A minibinder for thioredoxin 1, variant by variant

The starting design is a 63-residue minibinder that lays its third strand alongside a strand of the target, thioredoxin 1 from Bacillaceae. All structures and binding effects here are computed, so they are plausible estimates rather than measurements.

Target: MTKPIEITIRKLSKPGCRPCAVLSYAMADIGDQLTQANAVVSEHDITQEPELIAQYGITGVPVMIYERNGVEVARLSGMVSAEEILEAVEYAKEVR

Starting design: MEMDEESLAIAREEFEVQWARALEQFPGATVTSVERPDFIEFEVRAPDGTERLRRIIAQQERL

Backbone model:
């Protein structure tokens, strides 16, 4: 029995960030679809984890970093659409 | 939704950083990009032509 591919999405944001709020609203609409696609979202507040800024080389928020088996395979920065969020999950499963 | 000049400048700055990191992560790869009114999209391809990484950069708040 083959396990389904799991995609980890690291969502980097900070309090008071308007594009971050817009992204969160878009994500709320697709929670079931993300779960069905075996995508797990972890939330990271960069004011509490500032080391992530240098680690991922970000210059702005929000950023969603897609990982498969611990390897970054896609990245969406800024207030992207729900369609783009879901398409990137399928891309992440298929790349490499 | 189109990015204004400030938002586009922020996106271009991130693109430059992410481009450099992508080449470090995938030595020998090529990077191609498309700048559109609402985002910058770029892809990283291995020397054998297989796609390794895709990024989309839309409106952000600068850190």
């Amino acid at each position: 029995m083959t396990k389904p591919i799991e995609i980890t999405i690291r969502k980097l944001s900070k309090p008071g960030c308007r594009p971050c709020a817009v992204l969160s609203y878009a994500m709320a609409d697709i929670g079931d679809q993300l779960t069905q696609a075996n995508a797990v979202v972890s939330e990271h507040d960069i004011t509490q984890e500032p080391e992530l800024i240098a680690q991922y080389g970000i210059t702005g928020v929000p950023v969603m970093i897609y990982e498969r088996n611990g390897v970054e395979v896609a990245r969406l920065s800024g207030m992207v659409s729900a369609e783009e969020i879901l398409e990137a999950v399928e891309y992440a499963k298929e790349v490499r | 939704m189109e990015m204004d000049e400030e938002s586009l400048a922020i996106a271009r700055e991130e693109f430059e950083v992410q481009w450099a990191r992508a080449l470090e992560q995938f030595p020998g790869a090529t990077v191609t990009s498309v700048e559109r009114p609402d985002f910058i999209e770029f892809e990283v391809r291995a020397p054998d032509g297989t796609e390794r990484l895709r990024r989309i950069i839309a409106q952000q708040e600068r850190l």

Binder R54, I56, A58 and Q59 form backbone hydrogen bonds along target R75 to M79. The binder's tail follows the target loop around T59, and its first helix sits beside target G57 and S77. Each variant is made from the best design so far, the template, and compared with it.

What follows from A to L at position 58 and E to K at position 61? Binder A58 rests against target G78, and E61 forms a salt bridge with target K14.

Prediction: The modelled interaction gets weaker, with no reliable placement of the binder. Repulsion from target K14 is plausible, though the bulkier leucine may contribute.

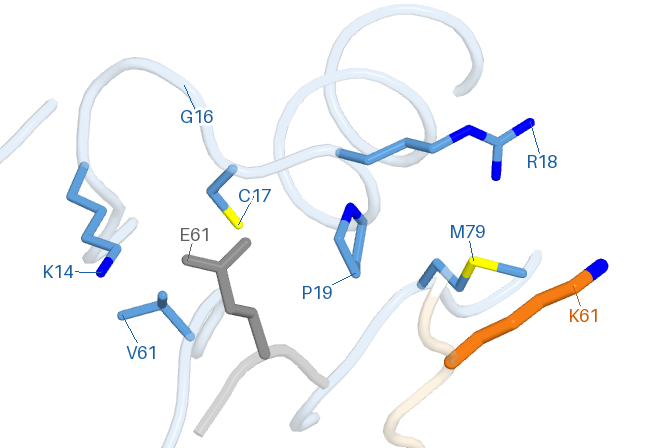
E to K at position 61 is overlaid on the template's pose, with the old side chain gray, the new one orange and target residues, including K14, C17 and P19, blue. Throughout, dashed lines are the polar contacts of just the one model drawn; some don't hold up in repeat predictions, and the text doesn't count them.

What about E to M at position 51, a loop residue that grazes target R96?

Prediction: Modelled binding hardly changes, and the template stays. The methionine meets target V95 and bonds to R96 through the backbone, while binder M1 leaves target M79.

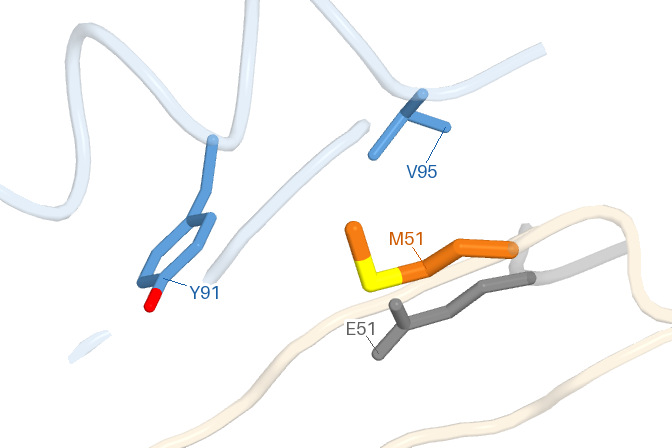
E to M at position 51 is shown with target Y91 and V95.

How do E to L at position 51, A to Y at position 58 and Q to A at position 59 fare? The old residues lie against target R96, G78 and M79, respectively.

Prediction: This variant is inferior by the score. The tyrosine reaches target M79, V80 and E84, but the alanine keeps only its backbone bond. Lost packing at position 59 may outweigh the added contacts.

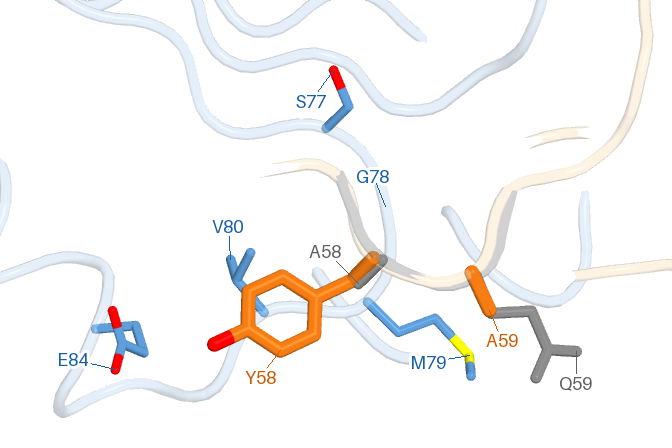
A to Y at position 58 and Q to A at position 59 appear beside target G78, M79 and E84.

What does E to S at position 14 do? This helix glutamate hydrogen-bonds to target S77.

Prediction: The variant is predicted to bind far better and becomes the template. The serine only brushes target T59 and S77, while binder V17 now settles against T59. A small, neutral side chain probably lets the helix fit without burying a charge.

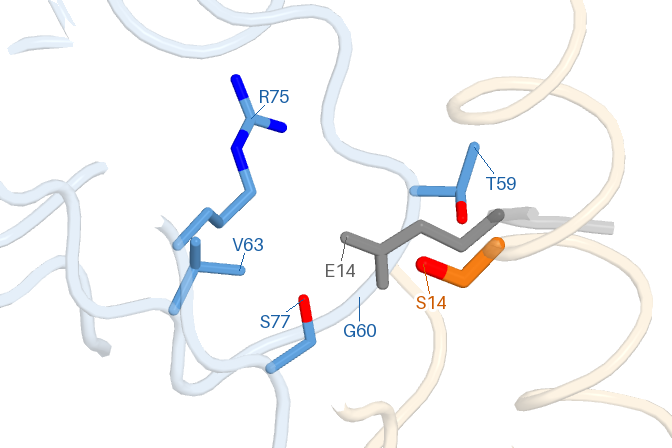
E to S at position 14 is shown with target T59, R75 and S77.

What comes of V to L at position 17, I to T at position 57 and L to H at position 63? Binder V17 touches target T59, I57 touches target S77, and L63 nestles among target I46, I53 and I58.

Prediction: The modelled interaction gets much weaker, and its geometry is uncertain. Polar histidine may suit the isoleucine patch poorly, but no mutation is tested alone.

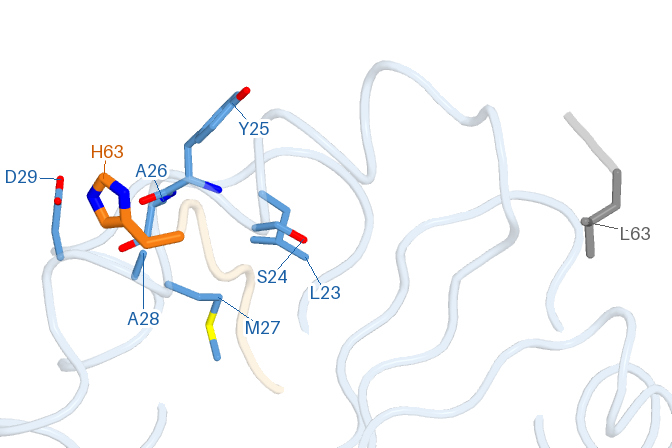
L to H at position 63 is overlaid on the template's pose, with target L23 through D29 drawn.

And V to N at position 17, Q to Y at position 59 and E to I at position 61? The original residues contact target T59, M79 and K14, respectively.

Prediction: Binding is expected to be far worse. No dependable complex emerges, perhaps because separate parts of the interface are disturbed at once.

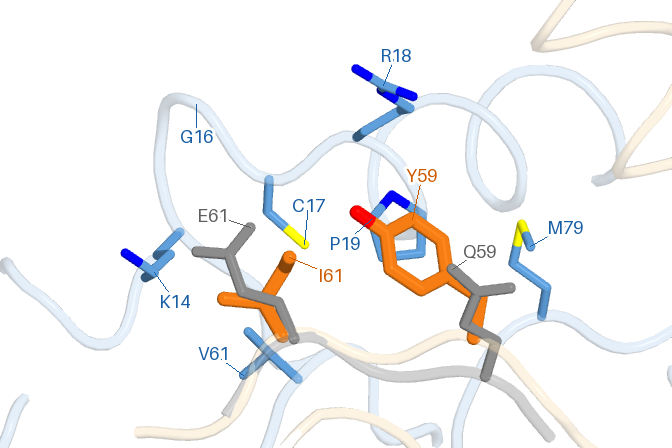
E to I at position 61 and Q to Y at position 59 appear with target K14, P19 and M79.

What happens with S to Y at position 14, where serine lightly touches target T59 and S77?

Prediction: The variant is far inferior by the score and has no settled pose. The ring probably crowds a space that favors serine over glutamate too.

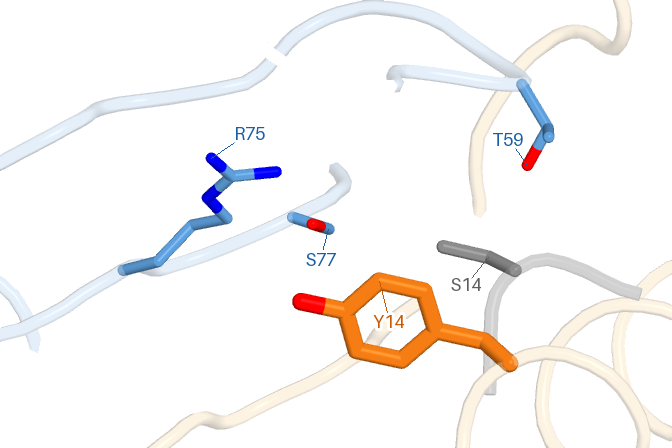
S to Y at position 14 is shown with target T59, R75 and S77.

How about R to L at position 52 and R to Y at position 55? Binder R52 skims target Y91, V95 and R96, while R55 forms a salt bridge with target E72 close to positive R75.

Prediction: The modelled interaction gets stronger, and both mutations enter the template. The tyrosine hydrogen-bonds to target E72 and lies against A74 and R75, while the leucine grazes V73 and V95. Either mutation may help by removing positive charge near a target arginine.

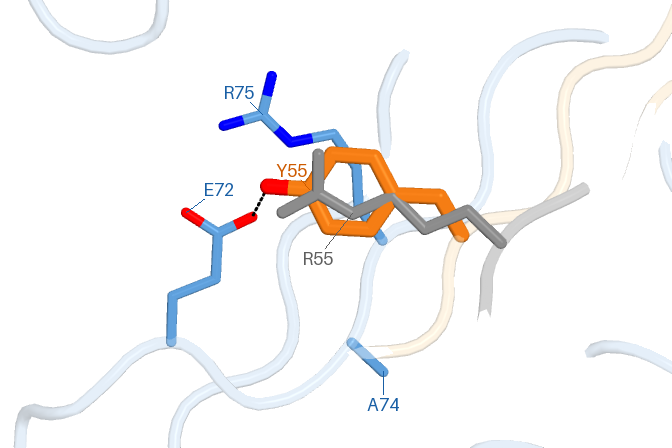
R to Y at position 55 appears beside target E72, A74 and R75.

What follows from E to R at position 61 and L to F at position 63? The glutamate pairs with target K14, and the leucine covers the isoleucine patch.

Prediction: This variant is predicted to bind much worse and cannot be placed reliably. A positive charge near target K14 is again suspect, although the phenylalanine could also fit badly.

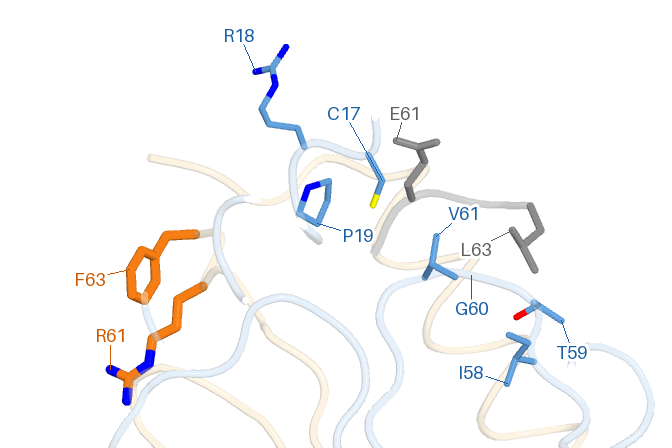
E to R at position 61 and L to F at position 63 are overlaid on the template's pose near target C17, P19 and I58.

What does E to P at position 51 do? In this template, the glutamate hydrogen-bonds to target Y91 and touches V95.

Prediction: The two are about level by the score, so the template stays. Proline makes only faint contact, but binder E43 gains a hydrogen bond to target Y91, possibly compensating.

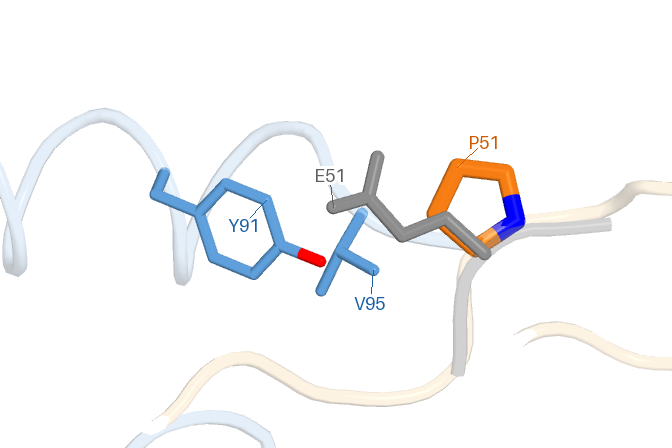
E to P at position 51 is shown with target Y91 and V95.

What about Q to T at position 60 and E to M at position 61? The glutamine hydrogen-bonds to the backbone of target G60 and P62, and the glutamate pairs with K14.

Prediction: Modelled binding is about the same, and neither mutation is kept. Those polar links disappear, but packing and the backbone bond to target V61 persist, suggesting that the salt bridge is dispensable.

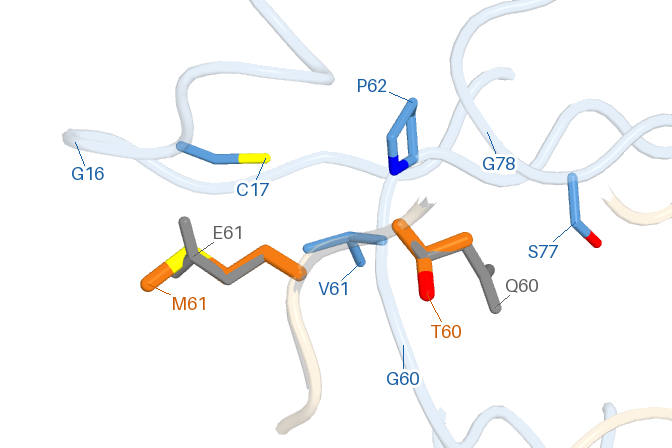
Q to T at position 60 and E to M at position 61 appear with target C17, G60 and V61.

How do V to H at position 17 and R to I at position 21 fare? The valine brushes target G57 and T59, while the arginine bonds to the Q55 backbone and rests on Y56 and G57.

Prediction: The modelled interaction gets weaker. Histidine adds a bond to the backbone of target G57, but isoleucine retains only the G57 contact. Losing arginine's reach may be the larger effect.

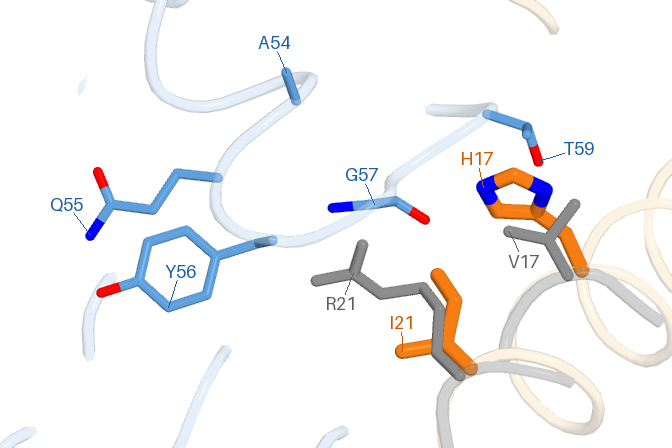
V to H at position 17 and R to I at position 21 are shown with target Q55, Y56, G57 and T59.

What comes of F to E at position 39 and L to H at position 63? The phenylalanine leans on target E84, and the leucine on the isoleucine patch.

Prediction: Binding is computed to be far worse, with no trustworthy pose. Repulsion from target E84, lost hydrophobic packing or both could be responsible.

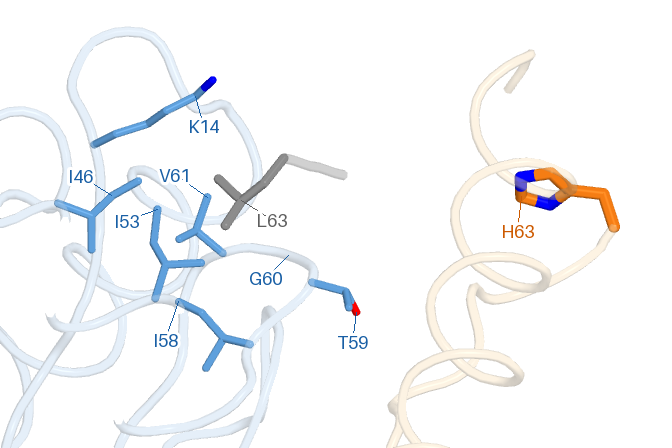
L to H at position 63 is overlaid on the template's pose among target I46, I53 and I58.

What happens with Q to A at position 18? The glutamine hydrogen-bonds to target R75 and the G57 backbone.

Prediction: Expected binding barely shifts, and the template stays. Alanine makes no lasting contact, but a new bond from binder Y55 to target R75 may offset the loss.

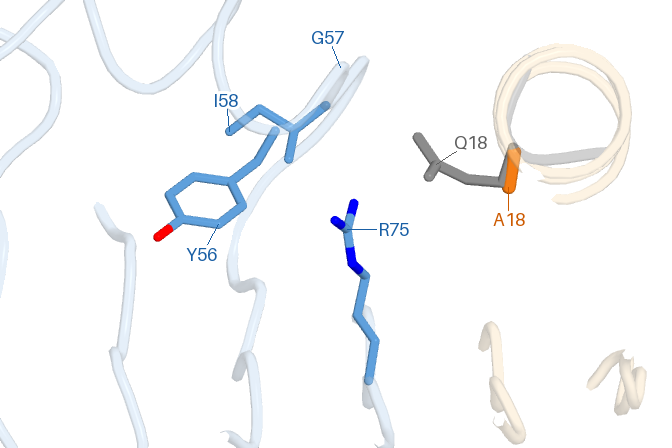
Q to A at position 18 appears with target G57 and R75.

And L to H at position 53, I to Y at position 57 and L to W at position 63? Binder L53 touches target E72 and V73, I57 meets target S77, and L63 occupies the isoleucine patch.

Prediction: The variant is comparable by the score and is not adopted. Histidine hydrogen-bonds to target E72 and A74, tyrosine stays on S77, and tryptophan covers the isoleucines. The patch apparently accepts a large ring in this combination.

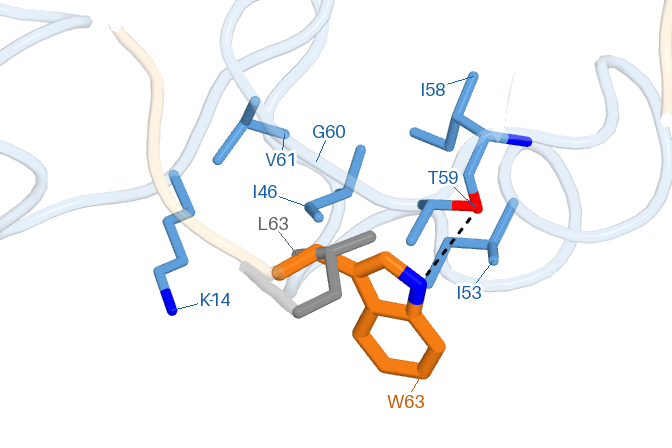
L to W at position 63 is shown among target I46, I53 and I58.

How about F to Y at position 26, F to K at position 39 and Y to G at position 55? Binder F26 has no stable partner, F39 touches target E84, and Y55 contacts target E72, A74 and R75.

Prediction: The variant is predicted to bind better and becomes the template. Binder Y26 hydrogen-bonds to target R96 and K39 forms a salt bridge with target E84, while the glycine scarcely reaches R75. The new polar pairs may outweigh the lost ring, though the individual contributions are unknown.

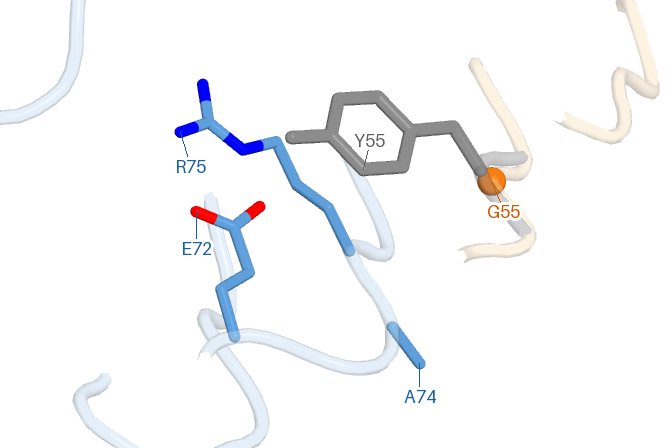
Y to G at position 55 appears beside target E72, A74 and R75.

What follows from E to V at position 13 and I to N at position 57? The glutamate grazes target T59, and the isoleucine rests on S77.

Prediction: The modelled interaction holds about steady, and neither mutation is kept. Both new residues touch the same partners lightly, suggesting that these side chains contribute little.

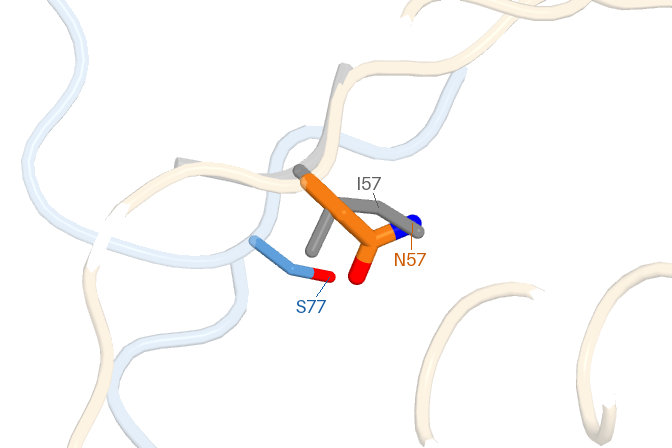
I to N at position 57 is shown with target S77.

The best design overall is predicted to bind far better than the start, with a confidently modelled interface. It carries S14, Y26, K39, L52 and G55.

Final design: MEMDEESLAIARESFEVQWARALEQYPGATVTSVERPDKIEFEVRAPDGTELLRGIIAQQERL

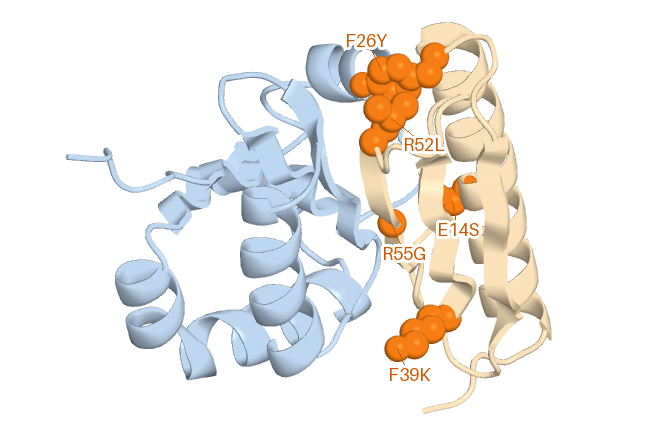
The final complex shows the target in pale blue and the binder in pale orange, with side chains that differ from the start as orange spheres.

The predictions favor a binder whose backbone pairs with target V73 to M79 through positions 54, 56, 58 and 59, and with target V61 and T59 through positions 61 and 63. The clearest side-chain preference is for a small residue, serine, at binder position 14. Combined mutations point more tentatively to leucine or tryptophan at 63 for the isoleucine patch, glutamate or methionine at 61, lysine at 39 facing target E84, tyrosine at 26 facing target R96, and neutral residues at 52 and 55. They also support keeping binder V17, R21, A58 and Q59, whereas positions 13, 18, 51 and 57 seem more tolerant.

The predictions disfavor glutamate or tyrosine at binder position 14. Positive charge at 61, negative charge at 39, and histidine or phenylalanine at 63 also look worth avoiding, although each appears only alongside other mutations.